# Designing a minibinder against a DUF2188 domain-containing protein

The target is a DUF2188 domain-containing protein from Sphingomonadaceae, possibly just one domain of it.

Target sequence: MPRRSSATRRAEPSEAPTKPKPPTHYRIVTFRRPRTPWRPSRDEALEDAKRLGLASYDPSRREHYLAVPVAIDTFTGFKPPAD

Starting binder sequence: GSIEIEVRPNSIDITIREGDLEVLVYIFREPSGAWKAIYLVINLKTGKDMLGVLVVERKPGESDEEHLRRALREVALAVRDFVRKFRALQ

Structure prediction before any mutation:
């Protein structure tokens, strides 16, 4: 009885279409030009900005942030654009 | 060539275009009270660029006006030297 289970769970979401979700990639841009490689997470891109002196610091919030002209660029897909 | 300047309460944008070069300078006040400049020189013909950063902290006893005047002077000197370096590398 290899198929038998109390598996009325076959109507569960595990049988819903499972499409691979494309990953989101993150990089630092400054004046709309790339400064860093694409990173798999926002936090890694932010660390790049800190390393390059491009992040600003707000002592009242104890947070780094990015201000114009620095931004995080994103791309969602399996192959990010070059440059 | 051209120079475009936009002044806001806590920031100054400068765009300089001359020949094949474009220089972008963004000067802004950080929450810490420092003036910071981020600047870019681009060779529009080749697409090569260089990016620079400068932070100008307030000196003890310096007024807001004195601090801004000094920050603008230091940014101007830094950008000038930066563009000269960029040209030498082309």
């Amino acid at each position: 009885m290899p198929r038998r289970s109390s598996a009325t769970r076959r109507a569960e979401p595990s049988e819903a279409p499972t499409k691979p979700k494309p990953p989101t990639h993150y990089r630092i841009v400054t004046f709309r030009r790339p400064r860093t490689p694409w990173r798999p997470s926002r936090d890694e891109a932010l660390e790049d900005a800190k390393r390059l002196g491009l992040a600003s610091y707000d002592p009242s919030r104890r947070e780094h942030y990015l201000a114009v002209p620095v931004a995080i660029d994103t791309f969602t897909g399996f192959k990010p654009p070059a440059d | 060539g051209s120079i475009e300047i936009e002044v806001r309460p806590n920031s100054i944008d400068i765009t300089i275009r001359e020949g094949d070069l474009e220089v972008l300078v963004y000067i802004f006040r950080e929450p810490s009270g420092a003036w910071k400049a981020i600047y870019l020189v681009i060779n529009l013909k080749t697409g090569k660029d260089m990016l620079g950063v400068l932070v100008v902290e307030r000196k003890p006893g310096e007024s807001d006006e004195e601090h801004l005047r000094r920050a603008l002077r230091e940014v101007a000197l830094a950008v000038r030297d930066f563009v000269r370096k960029f040209r030498a590398l082309q």

All structures and binding effects here are computed rather than measured, and may be mistaken.

## The binder's strands and the surface around target F31

Q: Is the L24T/Y26W variant predicted to hold onto the target as well as its parent, the best design so far?

A: No, it is predicted to hold on far less well. Both positions lie in the binder's third strand. T24 touches target F31 as leucine did, W26 keeps tyrosine's contacts with target F31, V68 and P69, and binder I38 now reaches F31 too. The contacts do not explain the decline, though a smaller polar residue and a bulkier ring may fit this nonpolar surface poorly.

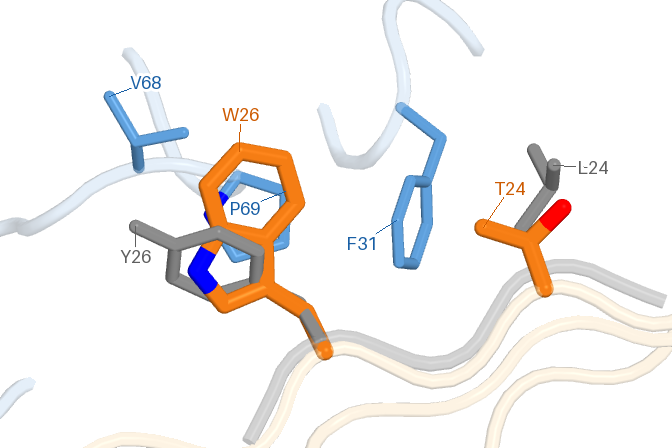
L24T and Y26W beside target F31, V68 and P69, with old side chains in gray, new ones in orange and target residues in blue. Each close-up shows one of several predicted models, with close polar atoms joined by dashes; some don't hold up in repeat predictions, and the text doesn't count them.

Q: Does the L51K variant enhance predicted binding to the target?

A: No, it reduces it greatly. In the parent, L51 on the binder's fifth strand rests against target T30, F31, R35 and L54. With lysine there, the binder cannot be placed on the target with any certainty. A positive charge probably sits badly among nonpolar groups and next to an arginine.

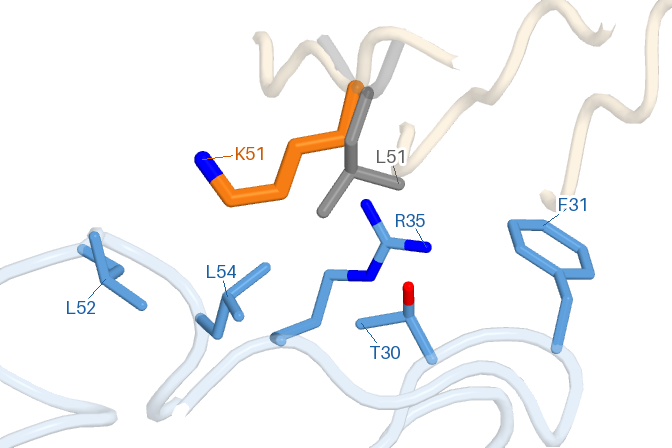
L51K with target T30, F31, R35, L52 and L54.

## Near target P59

Q: Following D13S and S32A, how does the binder compare with the parent?

A: It is predicted to bind better, and becomes the new parent. Position 13, in the binder's second strand, makes no lasting target contact before or after. In a binder loop, S32 only grazed target P59, whereas A32 settles against it, and binder F28 gains a contact with target A67. A methyl group plausibly suits the proline ring better than a hydroxyl does, but neither substitution is tested alone.

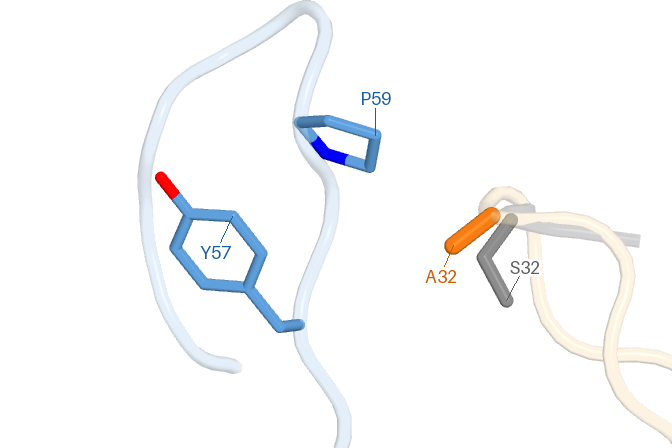
S32A beside target Y57 and P59.

## Around target R35 and L54

Q: Does the L24F/L51E variant still hold onto the target as well as before?

A: No, its modelled hold is much weaker. Binder F24 keeps the contact with target F31. Binder E51 forms a hydrogen bond to target T30 and a salt bridge with R35, but gives up leucine's contacts with F31 and L54. Binder F28 also leaves target A67. The new polar bonds may not repay the lost nonpolar packing, although the larger ring at position 24 could also be responsible.

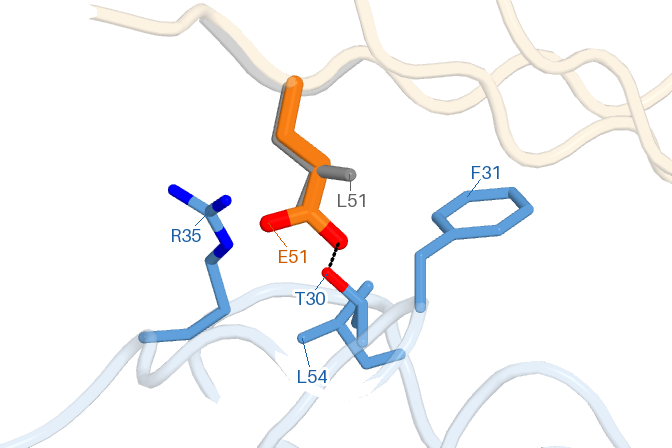
L51E with target T30, F31, R35 and L54.

Q: Does the I38T/L51Y variant enhance binding?

A: No, predicted binding falls steeply. In the binder's fourth strand, I38 touched target L54 and P69, while threonine reaches only P69. Binder Y51 keeps target R35 and L54 but loses T30 and F31. Binder K36 gains a hydrogen bond to target S56, and binder L40 a contact with target R33, without rescuing the variant. Threonine's polarity, tyrosine's bulk or both may be at fault.

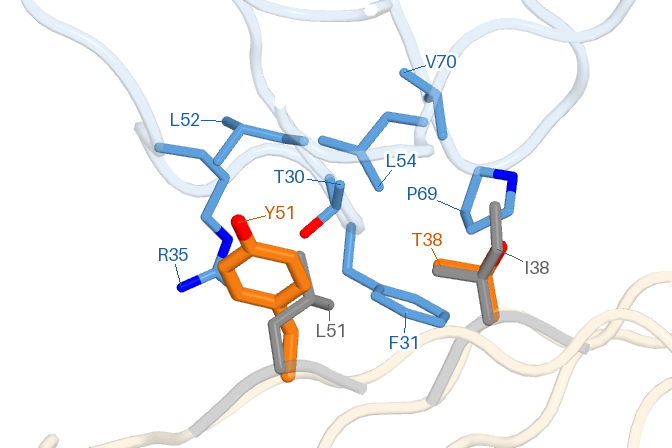
I38T and L51Y with target T30, F31, R35, L54 and P69.

## A binder loop away from the target

Q: Following K59E, how does the binder compare with the parent?

A: It is predicted to bind comparably, and the parent is kept. This loop position has no stable contact with the target as either lysine or glutamate, which probably explains why even a charge reversal makes so little difference.

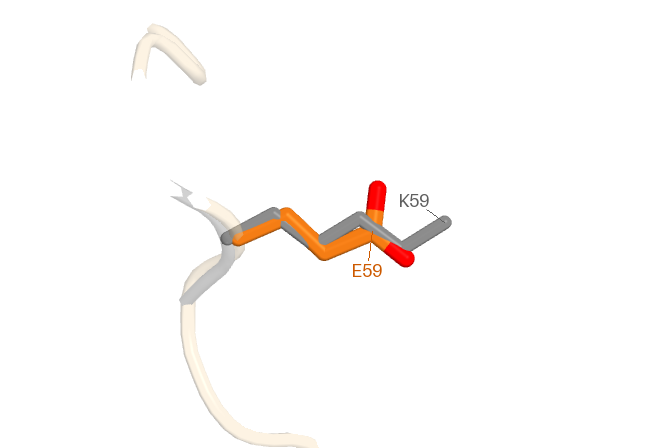
K59E, with no target residue near enough to be drawn.

## The binder's strands facing target F31, L54 and P69

Q: Does the L51I variant hold onto the target as well as the parent?

A: No, it is expected to hold on less well. Isoleucine retains target R35 and L54 but loses leucine's contacts with T30 and F31, while binder L40 picks up target R33. The two side chains have the same size and nonpolar character, so shape is the likely cause. Isoleucine branches right next to the backbone, whereas leucine branches farther out, which seems to fit this site better.

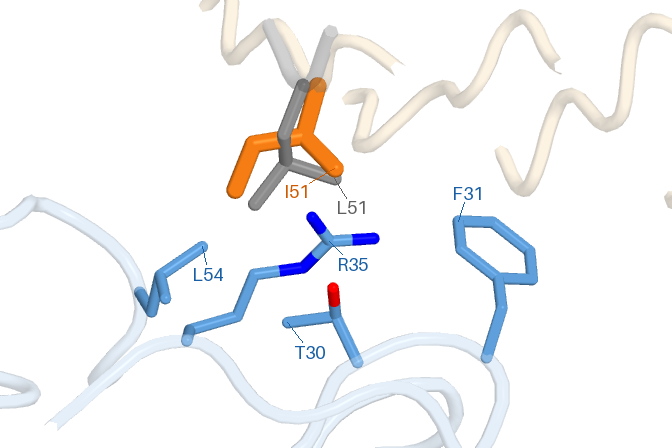
L51I with target T30, F31, R35 and L54.

Q: Does the K36F/L51V variant enhance binding?

A: No, it sharply reduces predicted binding. K36, in the binder's fourth strand, formed hydrogen bonds to the backbone of target G53 and A55. Phenylalanine cannot make them and leans on target L54 instead. The shorter V51 touches only target R35. Elsewhere, binder E30 loses its hydrogen bond to target S56, binder I38 trades target L54 for F31, and binder L40 gains target R33. Polar anchoring and nonpolar packing change together, so either could account for the loss.

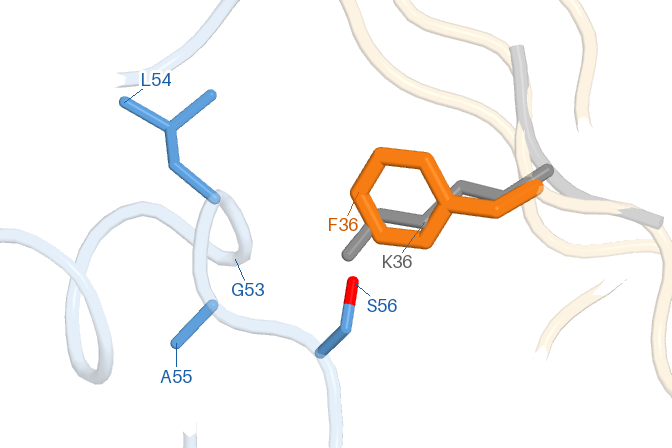
K36F with target G53, L54, A55 and S56.

Q: Following L24W and K36L, how does the binder compare with the parent?

A: It is predicted to bind far worse. The parent's L24 meets target F31 and its K36 bonds to the backbone of target G53 and A55, but the variant has no reliable modelled position on the target. Tryptophan may crowd F31, and leucine has no side-chain donor to offer backbone carbonyls. Their separate effects are unknown.

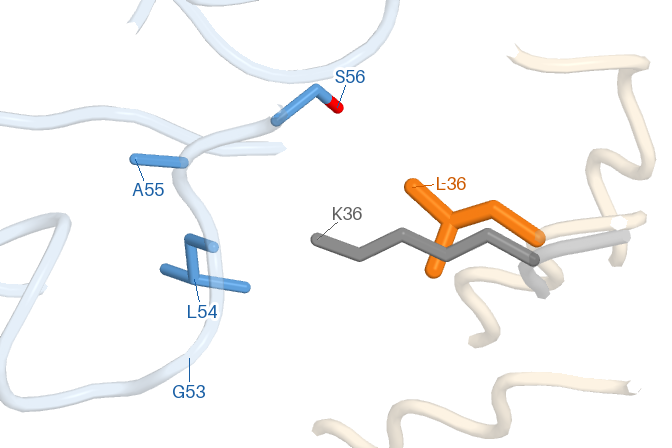
K36L with target G53, L54, A55 and S56.

Q: Does the I38L/L40Y variant keep the parent's hold on the target?

A: No, the computed hold is far weaker. Binder L38 stays on target P69 but exchanges L54 for F31. Along the same strand, L40 touched only target F31, while tyrosine extends to R33 and R35 as well. Meanwhile, binder I42 and D49 lose their packing against target R33. The tyrosine may disturb an arginine that its neighbors already hold well, though I38L could contribute too.

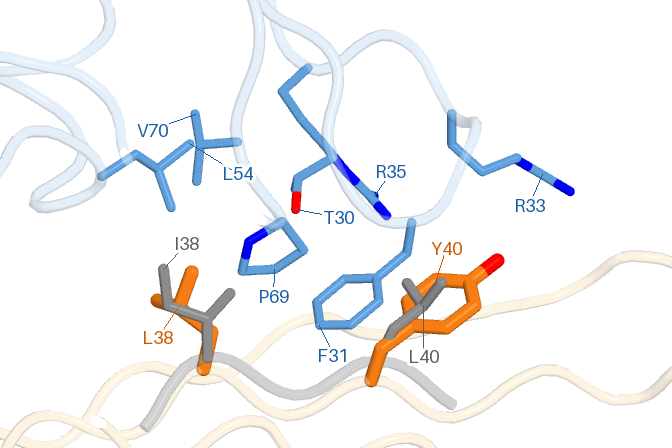
I38L and L40Y with target F31, R33, R35, L54 and P69.

Q: Does the L24F/I38V variant enhance binding?

A: No, predicted binding is greatly reduced. Binder F24 still meets target F31, and the shorter V38 keeps target P69 while losing L54. These modest contact changes do not readily explain so large a drop. Every variant that replaces L24 has fared badly, which casts suspicion on that position, but each also carries another substitution.

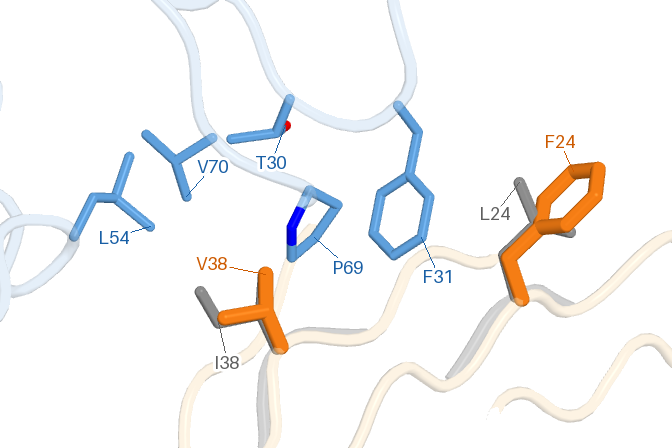
L24F and I38V with target F31, L54 and P69.

Q: Following Y26I and I38F, how does the binder compare with the parent?

A: It is predicted to bind worse. Binder I26 preserves tyrosine's contacts with target F31, V68 and P69, and F38 adds target F31 and V70 to L54 and P69. However, binder E30 comes away from target S56, and binder K36 loses its hydrogen bond to target G53 while gaining one to S56. The larger ring may win its extra contacts by unsettling this polar network, although Y26I cannot be ruled out.

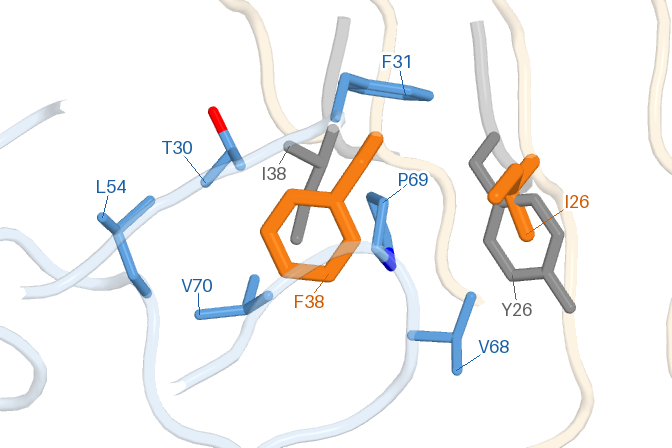
Y26I and I38F with target F31, L54, V68, P69 and V70.

## Beside target D58 and Y65

Q: Does the P31K variant still hold onto the target as well as before?

A: Yes, it is predicted to hold on even better, and it becomes the parent. Binder P31, in the loop after the third strand, lay against target D58 and Y65. Lysine keeps those contacts and adds a salt bridge with D58 and a backbone hydrogen bond to Y65. Its positive tip complements the aspartate, and replacing proline provides a backbone NH and more freedom for the loop. The gain likely comes from adding polar bonds while preserving the packing.

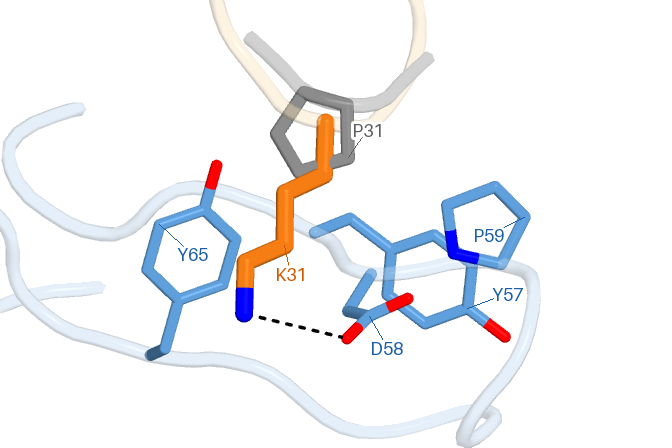
P31K with target Y57, D58, P59 and Y65.

## Around target V68 and P69

Q: Does the Y26L/I38V variant enhance binding?

A: No, predicted binding is essentially unaltered, so the parent stays. Binder L26 covers target F31, V68 and P69 as tyrosine did. Binder V38 keeps target P69 but loses L54, and binder L51 slips off target F31. Position 26 therefore seems not to need an aromatic ring. Valine at 38 is also tolerated here, which points toward L24F as the trouble in the earlier L24F/I38V variant, though the rest of the sequence differs.

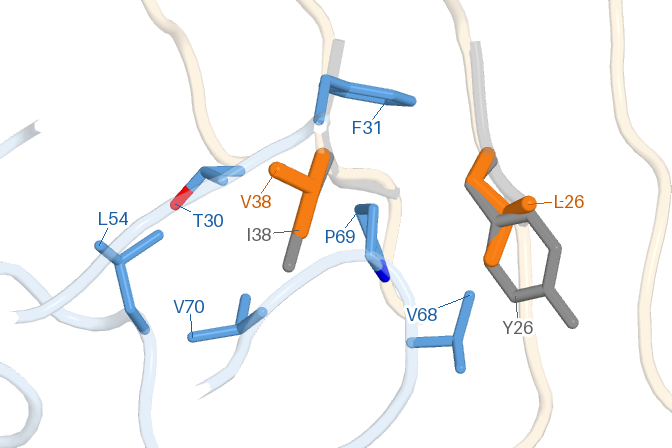
Y26L and I38V with target F31, L54, V68 and P69.

## The binder's N-terminus

Q: Following G1D, how does the binder compare with the parent?

A: Its expected binding is comparable, and the substitution is not carried forward. Neither glycine nor aspartate makes a persistent target contact at this end of the chain, so the added charge apparently has nothing to act on.

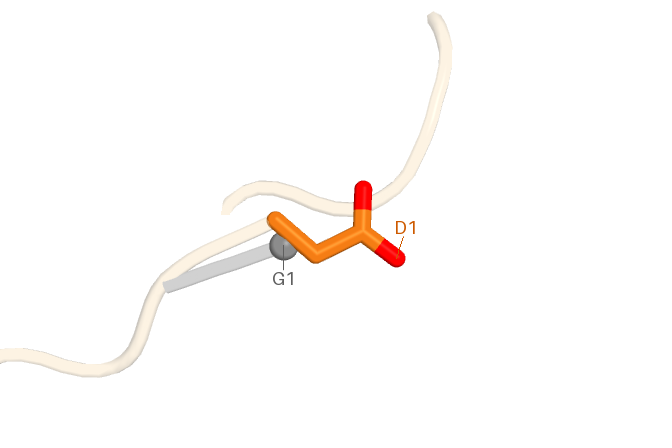
G1D, with no target residue close enough to appear.

## Along target S56 to P59

Q: Does the E30T variant hold onto the target as well as the parent?

A: Yes, about as well in the prediction, and the parent is retained. E30, in the binder's third strand, lay against target S56 and formed a hydrogen bond to it. The shorter threonine only brushes target S56 and Y65, and binder F28 loses target A67. Binder K36 now bonds to S56, which may offset those losses.

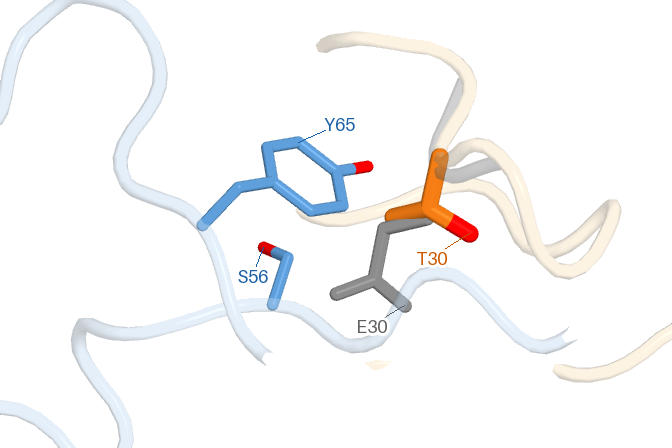
E30T beside target S56 and Y65.

Q: Does the A32L variant enhance binding?

A: No, computed binding is about the same, and alanine stays. Both side chains rest against target P59, and leucine finds no additional partner. A small nonpolar group seems to supply what this spot can use.

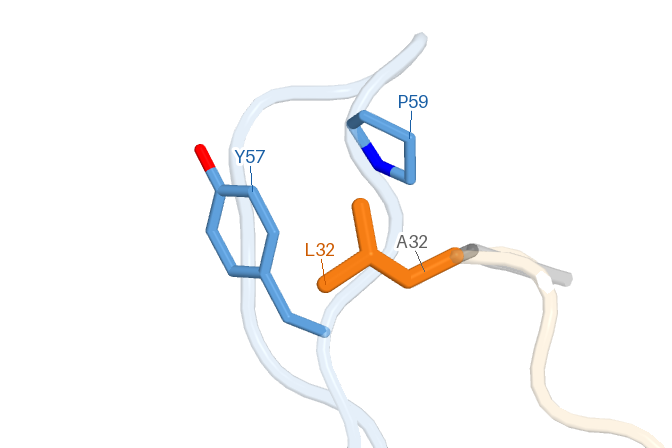
A32L beside target Y57 and P59.

## The whole interface

Q: Which design comes out best overall?

A: It is the one carrying D13S, P31K and S32A. It is predicted to bind far better than the starting design, and its interface is modelled with confidence.

Final binder sequence: GSIEIEVRPNSISITIREGDLEVLVYIFREKAGAWKAIYLVINLKTGKDMLGVLVVERKPGESDEEHLRRALREVALAVRDFVRKFRALQ

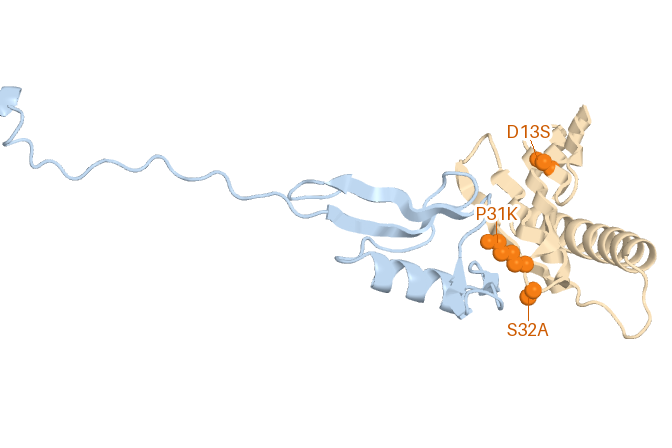
The final complex, with the target in pale blue, the binder in pale orange and side chains that differ from the start as orange spheres.

Q: What does this target want from a binder?

A: The predictions favor a closely fitted nonpolar surface, built from binder positions 24, 26, 38, 40 and 51, against target F31, L54, V68 and P69. Leucine at 51 has the clearest support, since even isoleucine falls short. Leucines at 24 and 40 also look worth keeping, though they were only replaced alongside other substitutions. Position 26 accepts tyrosine or leucine and position 38 isoleucine or valine, at least when the two change together.

Around that surface, the predictions favor complementary polar groups: lysine at binder position 31 for target D58, and lysine at 36 for the backbone of target G53 and A55. Binder D49 forms salt bridges with target R33 and R35, while binder I42 and the backbone of G47 also engage R33, although these three positions were never varied. Alanine or leucine at binder position 32 suits target P59, and position 30 tolerates glutamate or threonine.

The predictions argue against charge at binder position 51, nonpolar replacements for K36, and larger rings in the central strands, even when they touch more of the target. Changing the charge at binder positions 1 and 59, away from the interface, offers no predicted benefit.